# Side-chain chemistry at an antibody interface with CesT

A protein surface that mixes exposed hydrocarbon with charged and amide groups poses a double problem. A binder must cover the nonpolar parts while finding partners for the polar groups that it shields from water. Such a surface, formed by helices and a neighbouring strand, was the site addressed here on the Tir chaperone family protein CesT from Pseudomonas. The binder was an antibody Fv. All structures and effects on binding described below were inferred by computation, and none was observed experimentally.

Target sequence: MMDSQAVDTQAFLDAFMTLMQECAMPLFEEARTYAQGAGLEVRLELHGAEKASPGLCLLVNYPDGQLEHGFNSCCITAEPSLQKVLHEDFYSDSNQRRVQRGKLASINQMVLHTRLATFFQTAFGLQPDYIAKQHPTGFW

Starting Fv: VH: EVKLVESGGGLVKPGGSLKLSCTASGITLSDYYMSWVRQIPEKRLEWVASISMTGITYYPDSVKGRFTISRDNVRNILYLQMSSLRSEDTALYYCARGFSFNYWGQGTLVTVSS VL: DIVMTQAAFSNPVTLGTSASISCRSTKSYNSSVGFISLYWYLQKPGQSPQLLIYQLSYRASGVPDRFSSSGSGTDFTLRISRVEAEDVGVYYCAQSLGFHYTFGGGTKLEIK

This is the structural model for those sequences.
Amino acid sequence: MMDSQAVDTQAFLDAFMTLMQECAMPLFEEARTYAQGAGLEVRLELHGAEKASPGLCLLVNYPDGQLEHGFNSCCITAEPSLQKVLHEDFYSDSNQRRVQRGKLASINQMVLHTRLATFFQTAFGLQPDYIAKQHPTGFW
Amino acid sequence: EVKLVESGGGLVKPGGSLKLSCTASGITLSDYYMSWVRQIPEKRLEWVASISMTGITYYPDSVKGRFTISRDNVRNILYLQMSSLRSEDTALYYCARGFSFNYWGQGTLVTVSS
Amino acid sequence: DIVMTQAAFSNPVTLGTSASISCRSTKSYNSSVGFISLYWYLQKPGQSPQLLIYQLSYRASGVPDRFSSSGSGTDFTLRISRVEAEDVGVYYCAQSLGFHYTFGGGTKLEIK
């Protein structure tokens, strides 16, 4: 018999992975397309519930000199034992890490588009107009 | 509790137009990537349109320029406007939820025949 | 254009035994470049398709653990351990790339 914490953890992970696939993935694929069109090198990584830190990361580098710059990352990961979502951005040039914890409901298009717009502005000085055009009213 | 109900199918002549509807209950359509997938006779599946949560649309070359997916967020209805219909567009048309098509309606039949 | 190819029929299986369904793509997929957007669907007789597997190997909510999927390169396999009568139907693989999807032709699972 599974104890209630093990059942709650599995239910959390199932819901988290559904949100990664159905909400985050399409938004991060749009971001990958944008970054590629801006001439950046970009990678998308998905890690399943079997990993210690399941989640989705967008990794973006300058097109050359990537050994000296390192990558910048915009990640959503799970802390299953705490039933929390970790929103983490890393900026390689400043070695700055921004972390914010939330509930599953923090995984939504408004939050993720805000994070992605901030990420591209902070890391690369870019302002993704595809995000602003997609939210002409409730995304300010 | 989640329901997707397609409607608007029927018989139409080649070159004609038809608008399909998918009425959703139990979910808010704008929270999801939404798609139309058709099932051509003898079980083949073919994706024909998607609309992102913010309204970006995608089409395969086979229908691009002839089909338009759209969404009415107030009425919670997904549409497929089909024009310049051909006999090969004859199929059962499903509305499908999510980036992985994790929920499907029952479909509405479109028959393109003279 | 990415084409997904499946045999129209599986080898017939006895209830309670394992079945494997193959899918081949014209594009080679390498997990070291991120992830593989490969999906499996089941269409039971008289029903709409239902999602079984997303992103190569993750089971959709409610799908029993006797379903599993693996593969790399151009070759992918759905495995069903302990086949049950309710598993009868047509199994489709699909891939997505650049917001475009293509389906395999479907494989009918047959019971001896």
């Amino acid at each position: 018999m599974m104890d209630s914490q093990a059942v709650d953890t599995q239910a959390f992970l199932d819901a988290f992975m559904t949100l990664m696939q159905e909400c985050a993935m399409p938004l991060f694929e749009e971001a990958r397309t944008y970054a590629q069109g801006a001439g950046l090198e970009v990678r998308l990584e998905l890690h399943g519930a079997e990993k210690a830190s399941p989640g989705l990361c967008l990794l973006v580098n300058y097109p050359d000199g990537q050994l000296e710059h390192g990558f910048n990352s915009c990640c959503i990961t799970a802390e299953p034992s705490l039933q929390k979502v970790l929103h983490e951005d890393f900026y390689s040039d400043s070695n700055q890490r921004r972390v914010q914890r939330g509930k599953l409901a923090s995984i939504n298009q408004m939050v993720l588009h805000t994070r992605l717009a901030t990420f591209f502005q902070t890391a690369f000085g870019l302002q993704p107009d595809y995000i602003a055009k997609q939210h002409p009213t409730g995304f300010w | 509790e989640v329901k997707l109900v397609e409607s608007g199918g029927g018989l139409v002549k080649p070159g004609g137009s038809l608008k399909l509807s998918c009425t959703a209950s139990g979910i808010t359509l704008s929270d999801y990537y939404m798609s139309w997938v058709r099932q051509i006779p003898e079980k083949r599946l073919e994706w024909v349109a998607s609309i992102s949560m913010t309204g970006i649309t995608y089409y395969p070359d086979s229908v691009k320029g002839r089909f338009t997916i759209s969404r009415d967020n107030v009425r919670n209805i997904l549409y497929l406007q089909m024009s310049s219909l051909r006999s090969e567009d004859t199929a059962l048309y499903y509305c499908a939820r999510g980036f992985s098509f994790n929920y499907w309606g029952q479909g509405t039949l479109v028959t393109v025949s003279s | 254009d990415i084409v997904m190819t499946q045999a129209a029929f599986s080898n017939p299986v006895t209830l309670g035994t394992s079945a494997s369904i193959s899918c081949r793509s014209t594009k080679s997929y390498n997990s070291s470049v991120g992830f593989i957007s490969l999906y499996w669907y089941l269409q039971k007789p008289g029903q709409s398709p239902q999602l079984l597997i997303y992103q190569l190997s993750y089971r959709a909510s409610g799908v029993p653990d006797r379903f599993s999927s693996s593969g790399s390169g151009t070759d992918f396999t759905l495995r069903i351990s302990r086949v049950e009568a309710e598993d009868v139907g047509v199994y489709y693989c699909a891939q997505s790339l650049g917001f475009h999807y293509t389906f395999g032709g479907g494989t009918k699972l047959e019971i001896k």

Numbering is sequential along each chain and follows no antibody scheme. Binder residues carry the prefix VH or VL, and residues without a prefix belong to the target. Each variant was made from, and compared with, the current lead, which was initially the starting Fv.

## CDR-L1 beside the target strand

The first replacement was VL F35M, in CDR-L1, where phenylalanine had rested against helical M25 and the strand residues L44 and L46. The variant was predicted to bind better and became the current lead. Methionine kept M25 and L44 and touched E45 in place of L46. A flexible chain may have fitted between helix and strand more easily than a rigid ring.

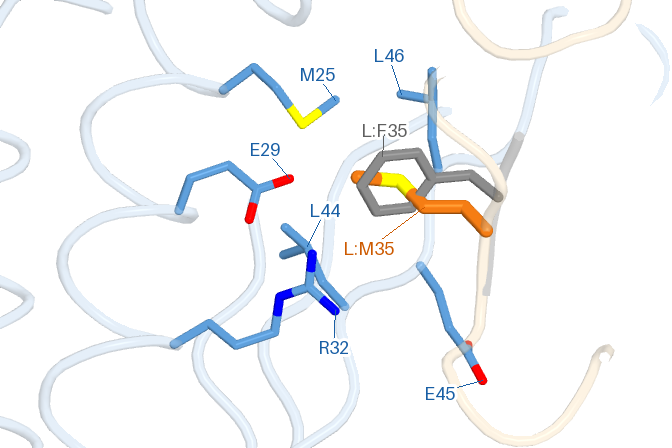
VL F35M is shown near M25, L44, E45 and L46, with the old side chain gray, the new one orange and target residues blue, as in the other close-ups. Only one of the repeated predictions is pictured each time, with dashes for its possible hydrogen bonds; some don't hold up in repeat predictions, and the text doesn't count them.

## CDR-H3 and the helix face

VH G98R + S100D altered CDR-H3. The glycine had only grazed E22, whereas the serine had lain against Q21 and hydrogen-bonded to E22 through both backbone and side chain. Predicted binding was greatly reduced, and no reliable pose emerged. Aspartate could have repelled E22 and arginine could have crowded the loop, but their effects were not separable.

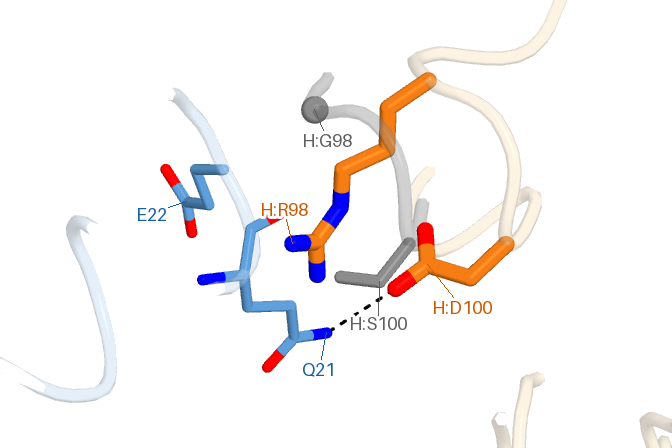
VH G98R + S100D is shown with Q21 and E22.

VH S100M changed only the serine that touched Q21 and bonded to E22. This variant ranked far lower and could not be placed on the target with confidence. Methionine is longer and has no hydroxyl to offer a carboxylate, which suggested that the position needed a small hydrogen-bond donor.

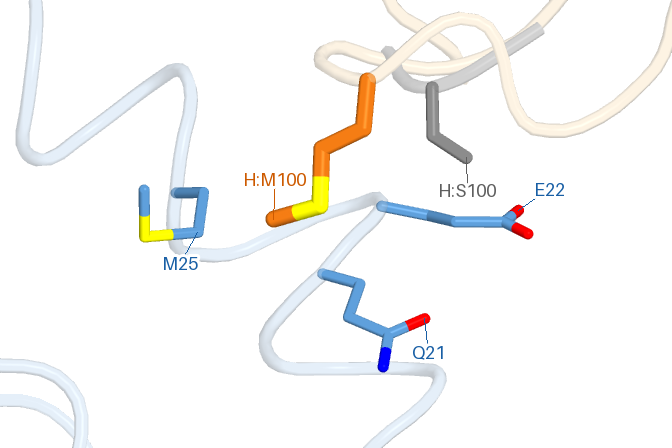
VH S100M is shown with Q21, E22 and M25.

VH F99Y + VL M35N came next. The CDR-H3 phenylalanine had covered M25, P26 and E29 while its backbone bonded to E22, and the methionine had touched M25, L44 and E45. Predicted binding was improved, and both replacements passed into the current lead.

Tyrosine preserved the ring's contacts and added a hydrogen bond to E29. Asparagine bonded to R32, and its backbone paired with that of L44. Elsewhere, VL S37 gained a hydrogen bond to E29 and VL Y39 one to Q21. Neutral polar groups thus appeared to suit the charged border of the nonpolar patch, although neither replacement could be credited alone.

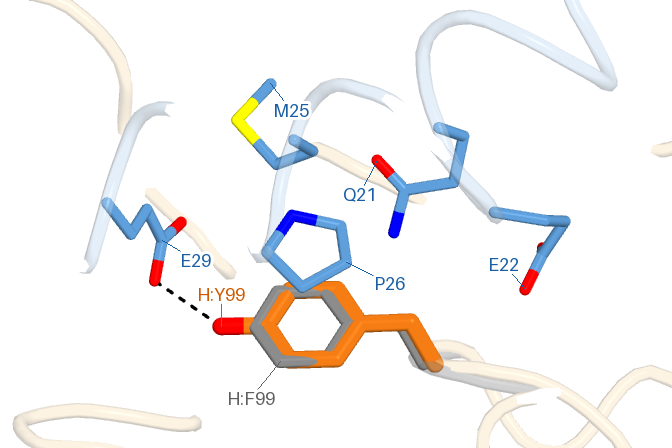
VH F99Y is shown with Q21, E22, M25, P26 and E29.

## CDR-H2, CDR-L3 and the loops around the helix

In VH T54S + VL F99I, the CDR-H2 threonine had touched and hydrogen-bonded to Q134, and the CDR-L3 phenylalanine had lain across P26, E29 and E30. The variant was predicted to bind worse. Serine bonded to Q109 instead, while isoleucine made no lasting contact with the target. Either the shift away from Q134 or the loss of a broad ring over the helix could have been responsible.

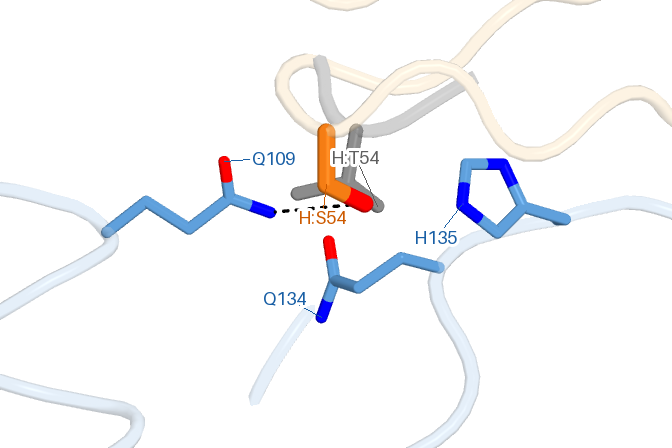
VH T54S is shown with Q109, Q134 and H135.

VH G98R + Y99V replaced the glycine at the margin of E22 and the tyrosine that spanned M25, P26 and E29. It ranked far below the current lead and gave no dependable pose. Valine could supply neither the ring's surface nor its bond to E29. Arginine at VH 98 had also been present in an earlier variant without a pose, however, so the valine could not be singled out.

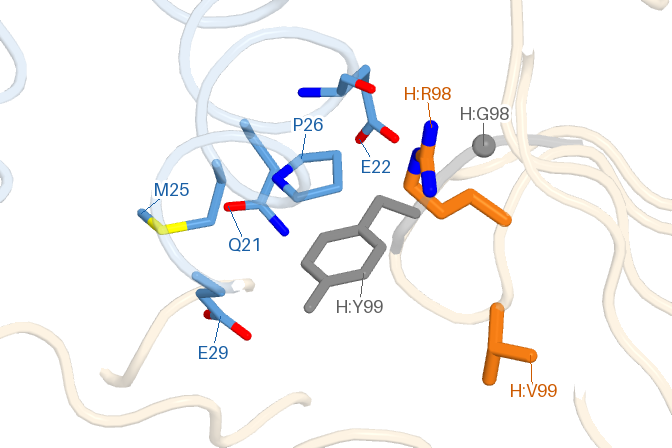
VH G98R + Y99V is superimposed on the earlier design's pose, with Q21, E22, M25, P26 and E29.

VL G34N + F99L changed a CDR-L1 glycine that skimmed R43 and L44, together with the CDR-L3 ring on P26, E29 and E30. Predicted binding was sharply reduced. Leucine retained those helix contacts, asparagine scarcely reached L44, and VH Y58 gained a bond to E30. However, VH Y99 lost its packing and hydrogen bond with E29, and VL N35 lost R32. Glycine permits backbone angles that other residues adopt less readily, so its removal may have distorted CDR-L1, though a contribution from leucine remained possible.

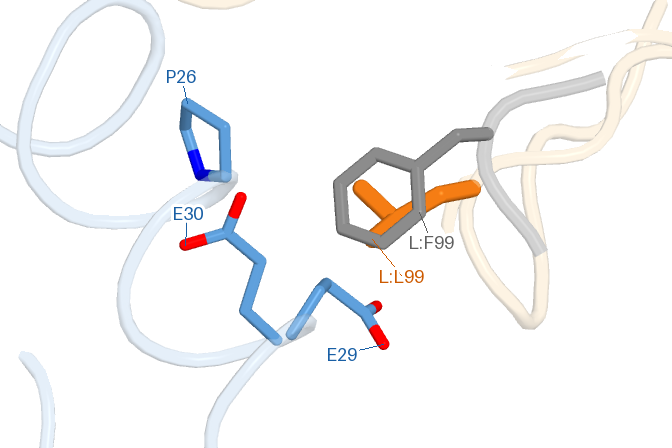
VL F99L is shown with P26, E29 and E30.

## The acidic residues of the helix and the adjoining strand

VH S100P returned to the serine that lay against Q21 and bonded to E22. The variant ranked lower. Proline only brushed Q21, and the backbone bond of VH Y99 moved from E22 to Q21. VH R97 formed a salt bridge with E22 and VH N102 packed against it, evidently without making up the difference. Proline has neither a hydroxyl nor a backbone NH, so the result again pointed to a need for donors facing E22.

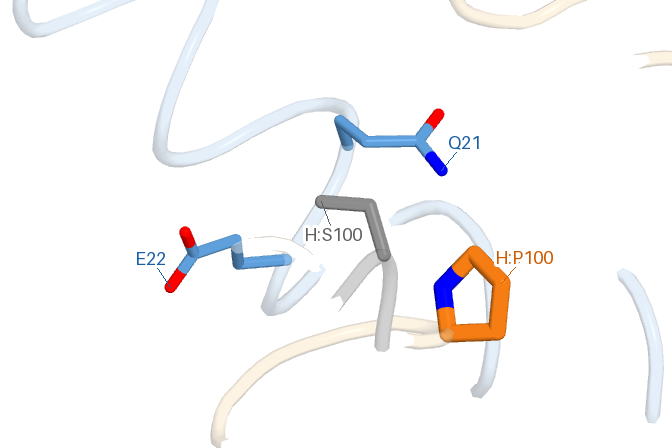
VH S100P is shown with Q21 and E22.

VH Y99R put a positive charge in place of the ring that covered M25 and P26 and bonded to E29. It was predicted to bind much worse. Arginine formed a salt bridge with E29 and kept P26 and the backbone bond to E22, but it gave up M25. Despite some new contacts elsewhere, VH N102 lost its bond to E22, VH S100 left Q21 and VH I56 left Q134. An exposed ion pair was probably a poor exchange for a ring that seated the loop on the helix.

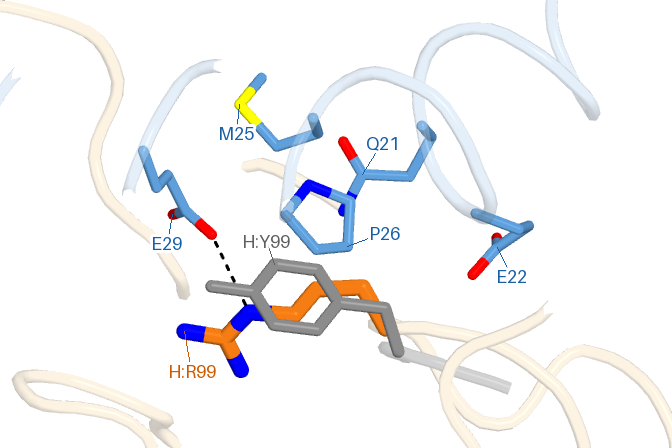
VH Y99R is shown with Q21, E22, M25, P26 and E29.

VL S32K altered a CDR-L1 serine that had a backbone hydrogen bond with R43. Predicted binding was essentially unchanged, and the replacement was not carried forward. Lysine made only marginal contact with R43, which suggested that this peripheral bond contributed little.

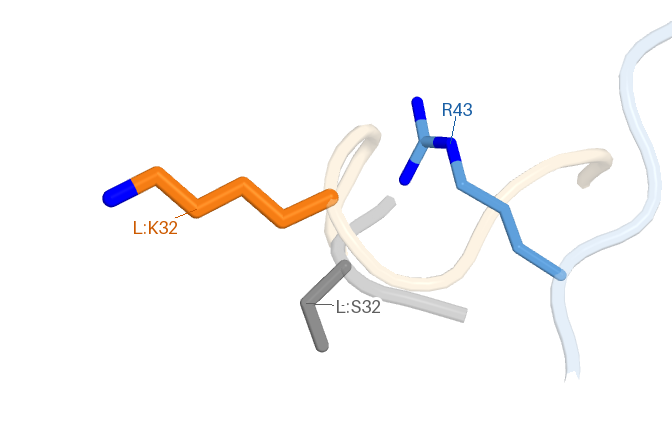
VL S32K is shown with R43.

VH Y99W + VL Y54T changed both the tyrosine on M25, P26 and E29 and a framework tyrosine that packed against Q21. The pair ranked far lower. Tryptophan lay on E22, M25 and P26 and made backbone bonds with E22, but no longer reached E29. Threonine still touched Q21. The bonds from VH N102 to E22 and from VL N35 to R32 disappeared, as did the contact of VH S100 with Q21. The larger ring may have displaced CDR-H3, or the smaller framework residue may have supported it less well.

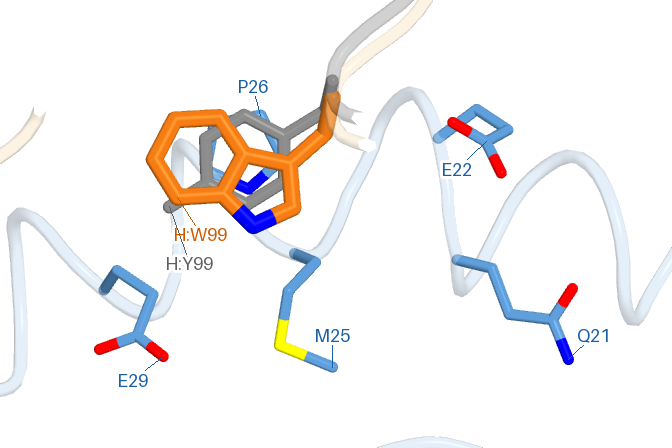
VH Y99W is shown with Q21, E22, M25, P26 and E29.

VL S37R replaced the CDR-L1 serine that hydrogen-bonded to E29. Predicted binding fell steeply. Arginine made a salt bridge with E29, but also brought its charge close to R32. VH Y99 lost its bond to E29, and CDR-H2 exchanged its contacts with Q134 for others with E30 and H113. Repulsion and added bulk probably outweighed the ion pair, since E29 sat beside a positive residue and already had neutral partners.

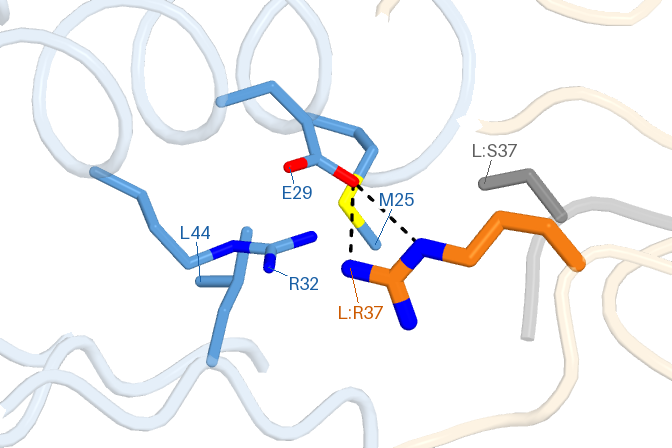
VL S37R is shown with M25, E29, R32 and L44.

## The aromatic contacts and the rim of the site

VH I56G + Y99F removed a CDR-H2 side chain that rested on Q134 and the tyrosine hydroxyl that bonded to E29. The variant ranked much lower, and the Fv adopted a different pose. Phenylalanine now lay on E41, V42 and R43, with a backbone bond to R43, while glycine grazed E45 and H47. Phenylalanine had occupied the helix site in earlier designs, so its presence alone was unlikely to explain the move. Losing the isoleucine and the hydroxyl together may have left the original pose poorly anchored.

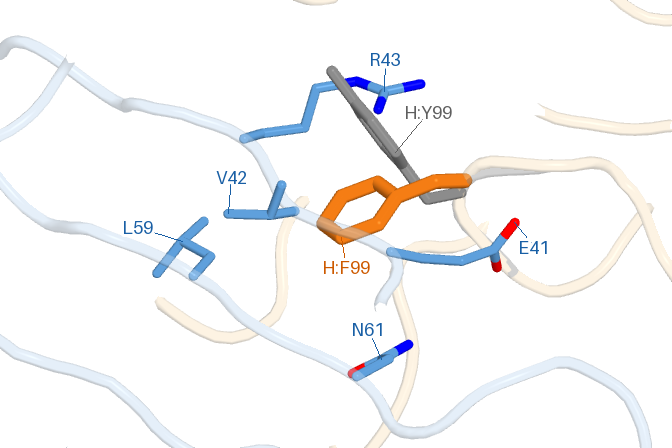
VH Y99F is shown with E41, V42, R43, L59 and N61, with the old binder superimposed on the new pose.

VL F99H changed only the CDR-L3 ring that covered P26, E29 and E30. It was predicted to bind worse. Histidine stayed on P26 and E29 and bonded to the backbone of P26, but lost E30. New packing of VH M53 on Q109 and VH Y99 on E22 did not compensate. In keeping with the isoleucine and leucine variants, a broad nonpolar ring seemed to suit this position best.

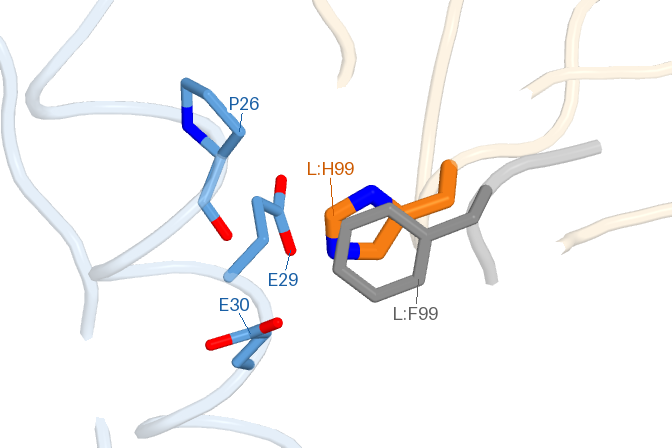
VL F99H is shown with P26, E29 and E30.

VH T54Y + G98K enlarged the threonine bonded to Q134 and the glycine beside E22. Predicted binding was greatly reduced, with no trustworthy pose. Every variant with a long basic residue at VH 98 had behaved this way, consistent with a lack of room there. Each had carried another replacement, however, and here the tyrosine could also have clashed near Q134.

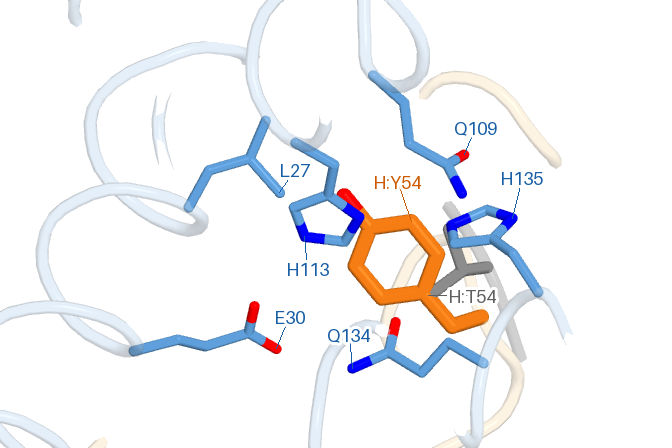
VH T54Y is shown with L27, E30, Q109, H113, Q134 and H135.

VL S32D + Y54S combined changes to the serine with a backbone bond to R43 and the framework ring on Q21. The variant ranked well below the current lead, by a large margin. Aspartate hardly touched R43 despite its opposite charge, and the new serine hydrogen-bonded to Q21. Meanwhile VL N35 lost R32, VL S37 lost E29 and VL Q55 left M25. Because VL 32 had tolerated lysine, removal of the ring was the likelier cause, although aspartate was not tested alone.

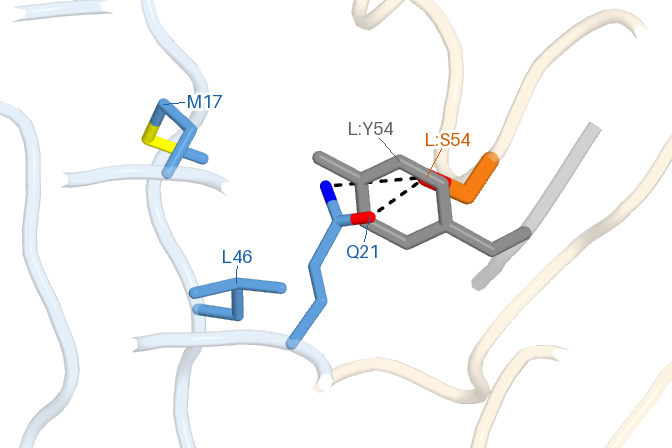
VL Y54S is shown with M17, Q21 and L46.

VL Y54A + F99S removed the ring on Q21 together with the ring on P26, E29 and E30. It was predicted to bind far worse, and its position on the target remained uncertain. Such small side chains presumably left too little surface against the helix, though the loss could not be divided between them.

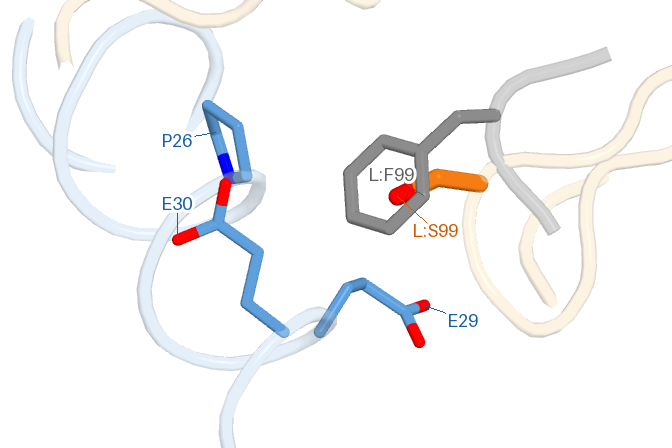
VL F99S is shown with P26, E29 and E30.

## The interface as a whole

The best design overall was the variant VH F99Y + VL M35N, which differed from the starting Fv by VH F99Y + VL F35N. It ranked far higher than the start, and its interface was predicted with confidence.

Final Fv: VH: EVKLVESGGGLVKPGGSLKLSCTASGITLSDYYMSWVRQIPEKRLEWVASISMTGITYYPDSVKGRFTISRDNVRNILYLQMSSLRSEDTALYYCARGYSFNYWGQGTLVTVSS VL: DIVMTQAAFSNPVTLGTSASISCRSTKSYNSSVGNISLYWYLQKPGQSPQLLIYQLSYRASGVPDRFSSSGSGTDFTLRISRVEAEDVGVYYCAQSLGFHYTFGGGTKLEIK

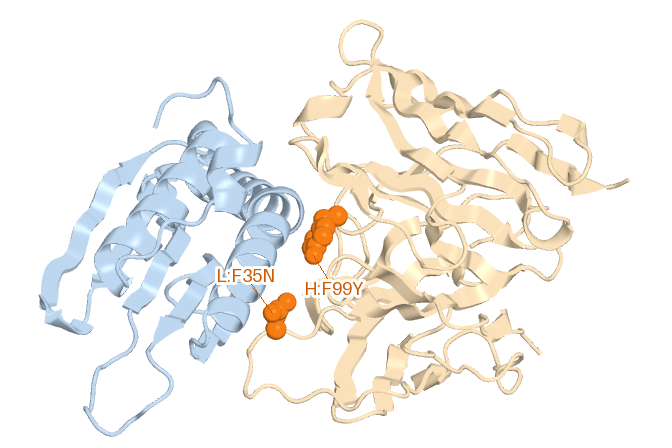
The whole final complex is shown with the target pale blue, the binder pale orange and the side chains that differ from the start as orange spheres.

The predictions favored aromatic cover for the helix from Q21 to E30, with tyrosine at VH 99 over M25, P26 and E29, phenylalanine at VL 99 over P26, E29 and E30, and, less directly, tyrosine at VL 54 against Q21. Around these rings they favored compact, neutral hydrogen-bonding residues: VH S100 facing E22, VL S37 facing E29 and VL N35 facing R32, with its backbone paired to L44. The evidence for keeping VH T54 and VH I56 on Q134, and glycine at VH 98 and VL 34, came only from paired replacements. VL 32 tolerated lysine.

The changes to avoid, by the same predictions, were shrinking or enlarging the rings, adding bulk at the glycines and removing the donors around E22. Arginine at VH 99 or VL 37 was also disfavored, because both modelled salt bridges to E29 came at the expense of the surrounding contacts.